Biochemist: What surface does the binder cover on this target, a bacterial VapC family toxin from a type II toxin-antitoxin system?

Structural biologist: A largely hydrophobic patch of helices and loops, with a strand and some charged residues alongside. The structures are models, so every effect on binding is a prediction, not a measurement.

Biochemist: Here is the target: MNGTNAILDSNIIIYLSKGILHEKILLEKYQRFYVSIITYIEVLGYKFQSNEEKSLVERLFDKFEIIPIDMNIATIAIEIRQQKKIKLPDALILATAKKFNADLITNNIADFENIEDSISIIKP

And the starting minibinder, 64 residues long: SLMERIREALEAAGKYEDYEAIREAHESGMSVPEAIMEAFPDDIKDMEALNIAAKVLREWEAEQ

Folding the sequences together gives this model.
């Protein structure tokens, strides 16, 4: 057991809800799954094509730990933005990953690579 | 209503300006989650307002 924490961005949650990405791939590598409160809100703003997709998302959020933004996370995000050009929501997601020693799982590697070296950016 | 709950929570926390930003975005046609994200500032000043609105949204969704 090593590096067992993962934080998921909104695109990953959407892909899981559509069956494009299967949970089993993630479960082979990770034991604990986190979602930033930002990702939670973004996904709830997504226009789902079916009640089944929406229901699956709701069940995923019941399983994942949804993390609010505390001052520790805010401070880390400020430090990241002082060093690199990155949008605040993305910096907050990276800061959450840092606080929980988690890999960031995303399809958008380019948005996050070379921003914070202490965090692994993993495309599933 | 969901917006009334958000108003009450933000007003109780002294964050009426954050509520007004969310309300204005919602009245322009956005869903409530979209309005919360639209009103979210570019800097980190008011994370408490975001956390409060999200908590109300989460409680509301659990009741549906």
């Amino acid at each position: 057991m090593n590096g067992t924490n993962a934080i998921l961005d909104s695109n990953i949650i959407i892909y899981l809800s559509k069956g494009i990405l299967h949970e089993k791939i993630l479960l082979e590598k990770y034991q604990r799954f986190y979602v930033s409160i930002i990702t939670y809100i973004e996904v709830l703003g997504y226009k789902f094509q079916s009640n089944e997709e929406k229901s699956l998302v709701e069940r995923l959020f019941d399983k994942f730990e949804i993390i609010p933004i505390d001052m520790n996370i805010a401070t880390i995000a400020i430090e990241i933005r002082q060093q690199k050009k990155i949008k605040l929501p993305d910096a907050l997601i990276l800061a959450t990953a840092k606080k929980f020693n988690a890999d960031l799982i995303t399809n958008n590697i380019a948005d996050f690579e070379n921003i914070e070296d202490s965090i692994s950016i993993i495309k599933p | 209503s969901l917006m009334e709950r958000i108003r009450e929570a933000l007003e109780a926390a002294g964050k009426y300006e954050d509520y007004e930003a969310i309300r204005e975005a919602h009245e322009s046609g956005m869903s409530v989650p979209e309005a919360i994200m639209e009103a979210f500032p570019d800097d980190i000043k008011d994370m408490e307002a975001l956390n409060i609105a999200a908590k109300v949204l989460r409680e509301w969704e659990a009741e549906q």

Each variant mutates the parent, the best binder so far. What does Pro41→Leu do, in the loop between binder helices 3 and 4?

Structural biologist: It ranks lower. Proline grazes the target's Leu88, whereas leucine rests on its Pro89, and binder Met37 and Met47 gain contacts too. These don't explain the loss; perhaps proline helps shape the loop.

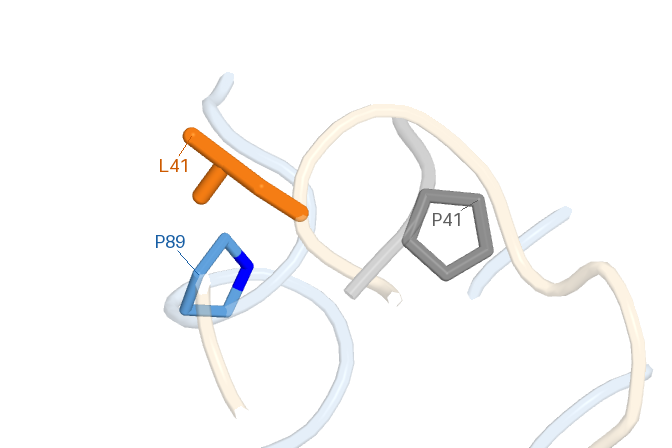
Pro41→Leu beside target Pro89, with the old side chain gray, the new one orange and target residues blue. In every panel, a dashed line is a polar contact in that particular model; a bond that most other predictions lack is treated as absent in the text.

Biochemist: And Glu61→Asp, in helix 4?

Structural biologist: A predicted loss. Glu61 sits near the target's like-charged Glu58. Aspartate keeps that charge and suits helices less, which may be why the variant cannot be placed reliably.

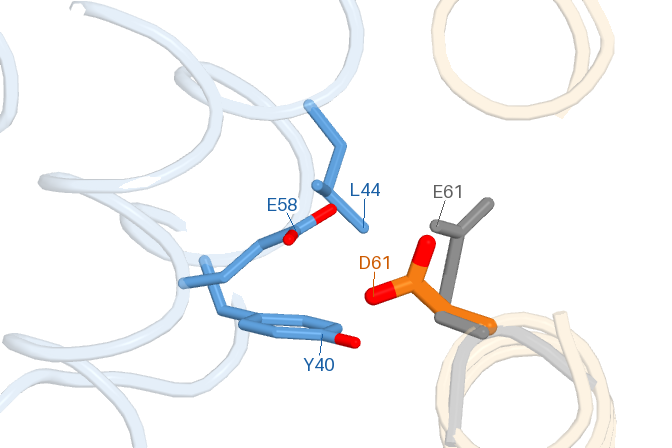
Glu61→Asp with target Tyr40, Leu44 and Glu58.

Biochemist: What about Ile44→Glu + Arg58→Phe?

Structural biologist: The pair underperforms badly in silico, with no trustworthy binding mode. Loop residue Ile44 normally nestles against the target's Ala74, Ile78 and Leu88, and Arg58 lies along its Tyr40 and Ile66. Burying a charge could be costly, but either mutation might be responsible.

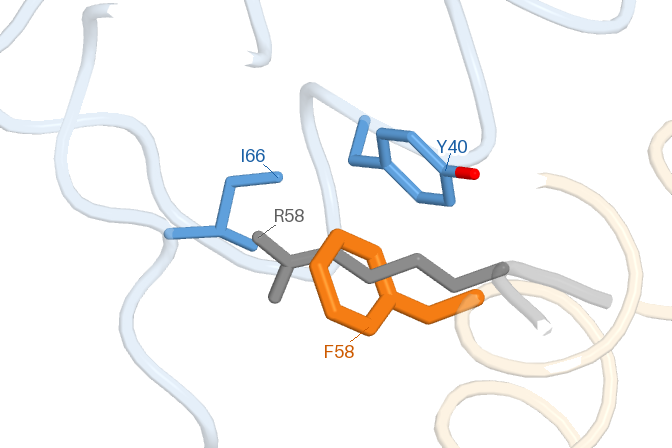
Arg58→Phe with target Tyr40 and Ile66.

Biochemist: How does Leu50→Ile + Glu61→Val fare, both in helix 4?

Structural biologist: It ranks higher and becomes the parent. Leu50 only brushes the target's Ile38, Ile41 and Ile69, while isoleucine settles against Ile41. Val61 makes light contact but removes the like charge near target Glu58. Better packing and less repulsion are both plausible, and I can't separate them.

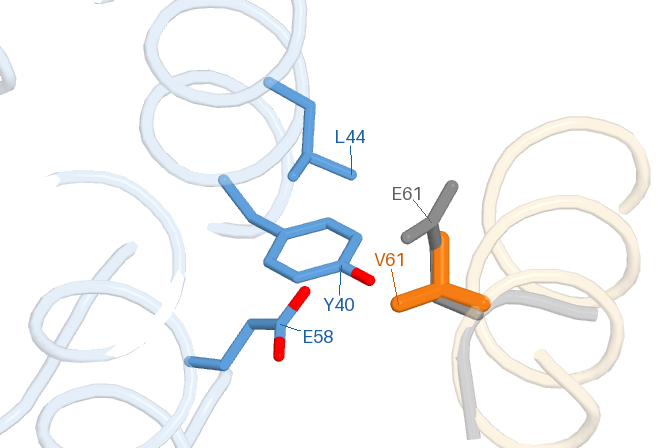
Glu61→Val with target Tyr40, Leu44 and Glu58.

Biochemist: Next, Glu34→Gly + Ala54→Trp?

Structural biologist: A large predicted loss, leaving the placement uncertain. In the parent, Glu34 in helix 3 meets the target's Gly45, and Ala54 in helix 4 meets its Ile37 and Ile41. Tryptophan may crowd that spot, or glycine may loosen helix 3.

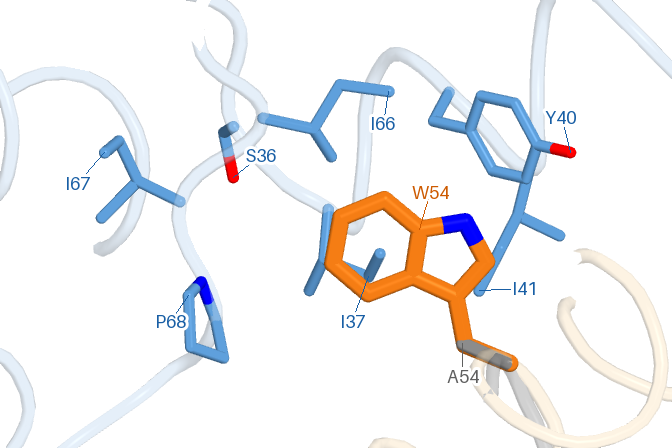
Ala54→Trp laid onto the parent's pose, with target Ile37, Tyr40 and Ile41 among the residues drawn.

Biochemist: And Ala54→Gly?

Structural biologist: That outperforms the parent in silico and is carried forward. Glycine only skims the target's Ile37, Tyr40 and Ile41, but contacts appear elsewhere: binder Glu34 forms a salt bridge with target Lys47, Asn51 reaches target Pro68, and Val61 leans on target Glu58. Removing the methyl group may let the binder seat more closely.

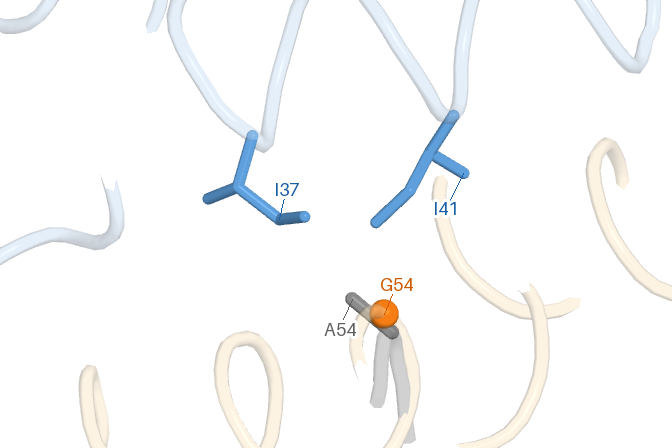
Ala54→Gly with target Ile37 and Ile41.

Biochemist: What happens with Ile44→Phe?

Structural biologist: The ranking is essentially unchanged, so isoleucine stays. The ring keeps contact with the target's Ala77, Ile78 and Leu88, trading Ala74 for Arg81 and Leu92. Binder Asp42 also gains a hydrogen bond to the Leu88 backbone. This pocket apparently accepts either hydrophobic shape.

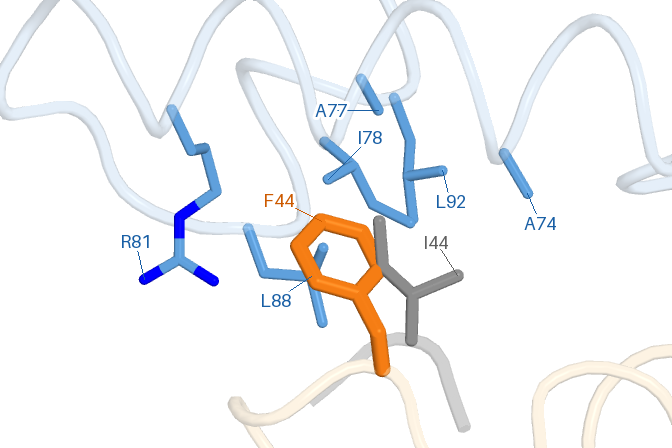
Ile44→Phe with target Ala74, Ala77, Ile78, Arg81, Leu88 and Leu92.

Biochemist: Then Pro33→Asn + Phe40→Met?

Structural biologist: It ranks far lower, and no convincing complex emerges. Pro33 in helix 3 ordinarily covers the target's Leu44 and Gly45, while Phe40 in the loop contacts its Ile38, Leu88 and Leu92. Losing either rigid, nonpolar ring could weaken the fit.

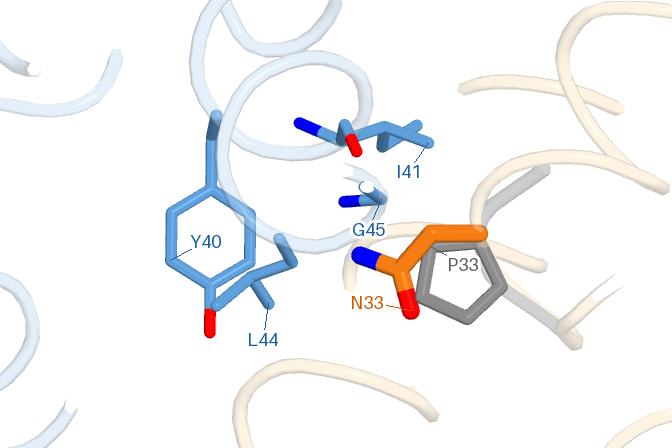
Pro33→Asn laid onto the parent's pose, with target Tyr40, Ile41, Leu44 and Gly45.

Biochemist: What does Phe40→Gln do?

Structural biologist: It brings a steep predicted loss. Glutamine hardly reaches the target's Ile38 and Pro89, and the ring's packing is gone. Binder Met37 also loses target Ile38, and Ile50 loses target Ile41. I infer that phenylalanine both covers this greasy patch and supports neighbouring contacts.

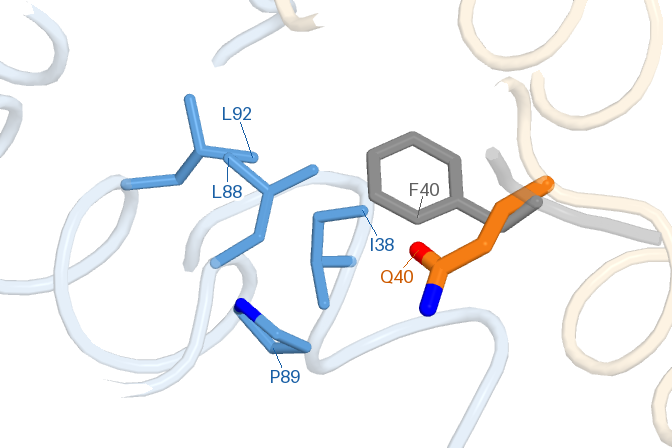
Phe40→Gln with target Ile38, Leu88, Pro89 and Leu92.

Biochemist: And Gly54→Asp?

Structural biologist: The variant underperforms severely in silico and has no dependable pose. Where glycine leaves room beside the target's Ile37, Tyr40 and Ile41, aspartate would push bulk and charge into a tight, nonpolar space.

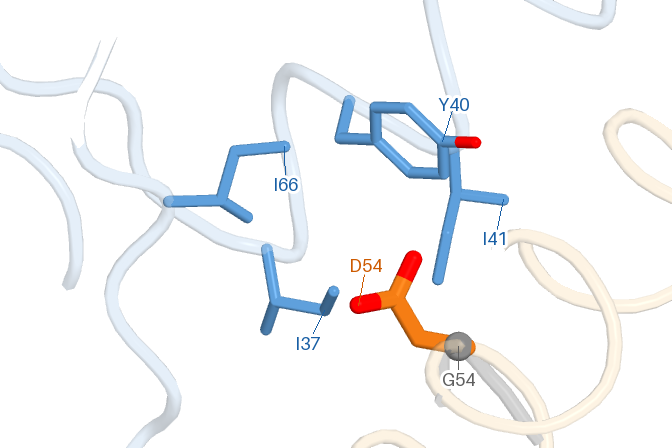
Gly54→Asp laid onto the parent's pose, with target Ile37, Tyr40, Ile41 and Ile66.

Biochemist: How about Met47→Tyr + Gly54→Trp?

Structural biologist: Far lower in rank, with the binding mode unresolved. Met47 in helix 4 normally lies on the target's Ile69. Tryptophan in glycine's close quarters would fit the crowding idea, but tyrosine's share is unknown.

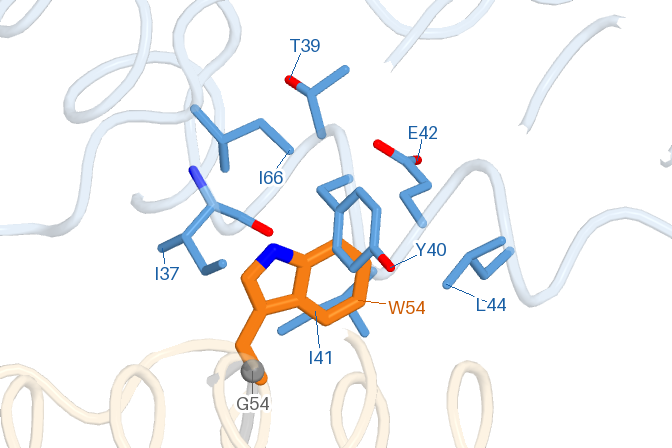
Gly54→Trp laid onto the parent's pose, with target Ile37, Tyr40 and Ile41 among the residues drawn.

Biochemist: Leu57→Trp, further along that helix?

Structural biologist: The predicted loss is large. Leucine fits against the target's Tyr40 and Leu44, whereas the tryptophan variant finds no reliable position. Both are hydrophobic, so size or shape is the likely problem.

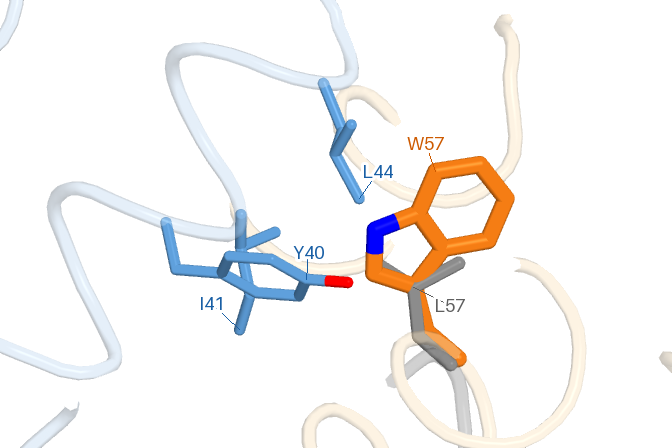
Leu57→Trp laid onto the parent's pose, with target Tyr40, Ile41 and Leu44.

Biochemist: What comes of Ile50→Ala?

Structural biologist: It ranks much lower, and its placement is doubtful. Isoleucine fills the space against the target's Ile38 and Ile41. Alanine is probably too short, leaving a cavity in the interface.

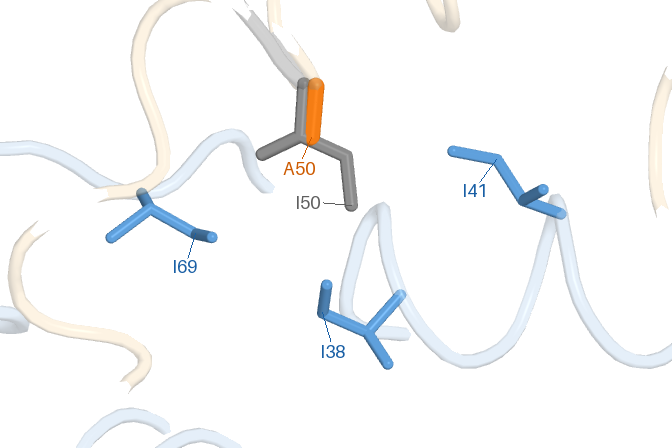
Ile50→Ala laid onto the parent's pose, with target Ile38, Ile41 and Ile69.

Biochemist: And its neighbour, with Asn51→Val?

Structural biologist: A heavy predicted loss, without a credible bound arrangement. Asparagine rests on the target's Pro68 and Ile69 and hydrogen-bonds to the Ile69 backbone. Valine's side chain cannot make that bond, which may help hold helix 4 in register.

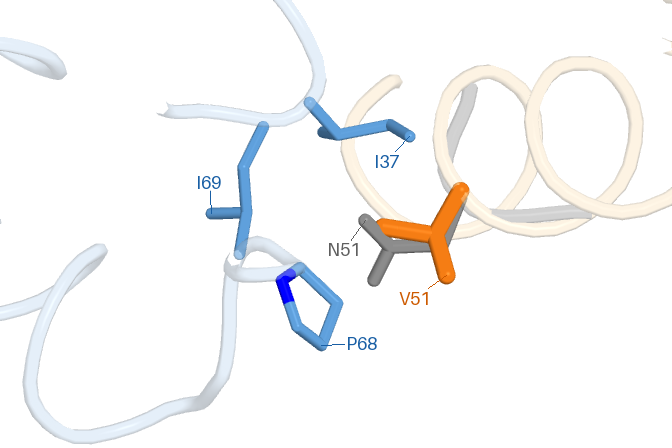
Asn51→Val laid onto the parent's pose, with target Ile37, Pro68 and Ile69.

Biochemist: What about Asp43→Leu, in the loop?

Structural biologist: It outperforms the parent by a wide margin in silico and replaces it. Aspartate scarcely meets the target's Leu88, but leucine tucks against Ile38, Leu88, Pro89 and Leu92. Binder Asp42 loses its salt bridge to target Arg81, and Met37 and Ile50 each give up a contact. Covering that hydrophobic cluster with a nonpolar side chain seems to outweigh those costs.

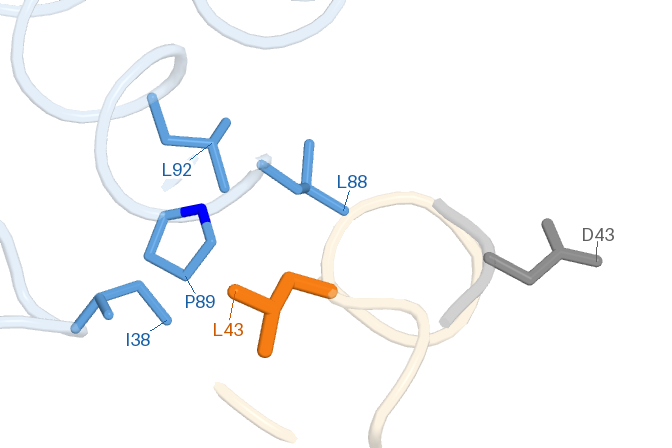
Asp43→Leu with target Ile38, Leu88, Pro89 and Leu92, the old binder laid onto the new pose.

Biochemist: And Leu43→Gln?

Structural biologist: That ranks far lower, so leucine stays. Glutamine keeps the target's Ile38 and Leu88 but loses Pro89 and Leu92, although binder Met37 regains Ile38. Being uncharged is apparently not enough; the site seems to need a hydrophobic residue.

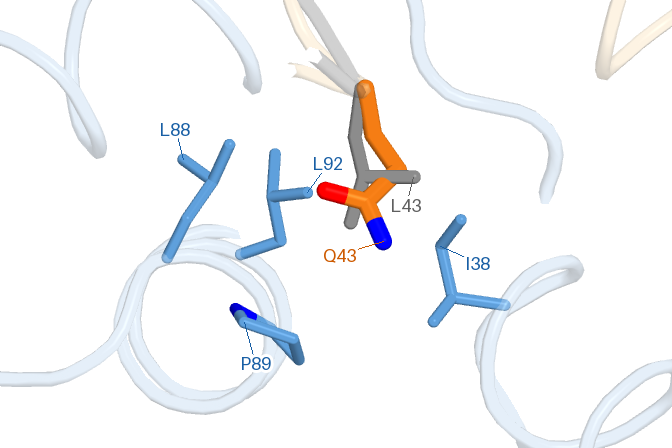
Leu43→Gln with target Ile38, Leu88, Pro89 and Leu92.

Biochemist: Which design is best overall?

Structural biologist: The one carrying Asp43→Leu + Leu50→Ile + Ala54→Gly + Glu61→Val. It ranks far higher than the start, with a confidently modelled interface.

Its sequence is: SLMERIREALEAAGKYEDYEAIREAHESGMSVPEAIMEAFPDLIKDMEAINIAGKVLREWVAEQ

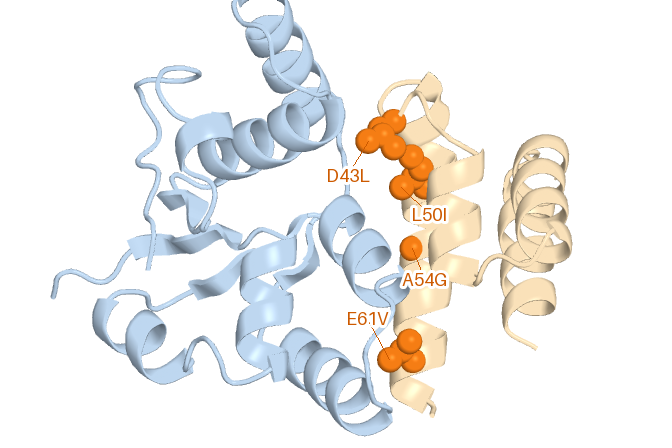
The final complex, target pale blue and binder pale orange, with side chains that differ from the start as orange spheres.

Biochemist: So what does this target want from a binder?

Structural biologist: The predictions favor hydrophobic loop residues at binder positions 40, 43 and 44. Phenylalanine suits 40, leucine at 43 covers the target's Ile38, Leu88, Pro89 and Leu92, and isoleucine or phenylalanine at 44 meets its Ile78. In helix 4, they favor isoleucine at 50, asparagine at 51 for the backbone hydrogen bond, glycine at 54 and leucine at 57. An uncharged residue at 61 may help, though valine appears only with Ile50. Binder Pro33, Ile36 and Met37 complete the cover over target Ile41 and Leu44, but none is varied alone.

The models argue against polar residues at 40 or 43, bulk or charge at 54, tryptophan at 57, trimming 50 to alanine, and swapping Pro41 for leucine.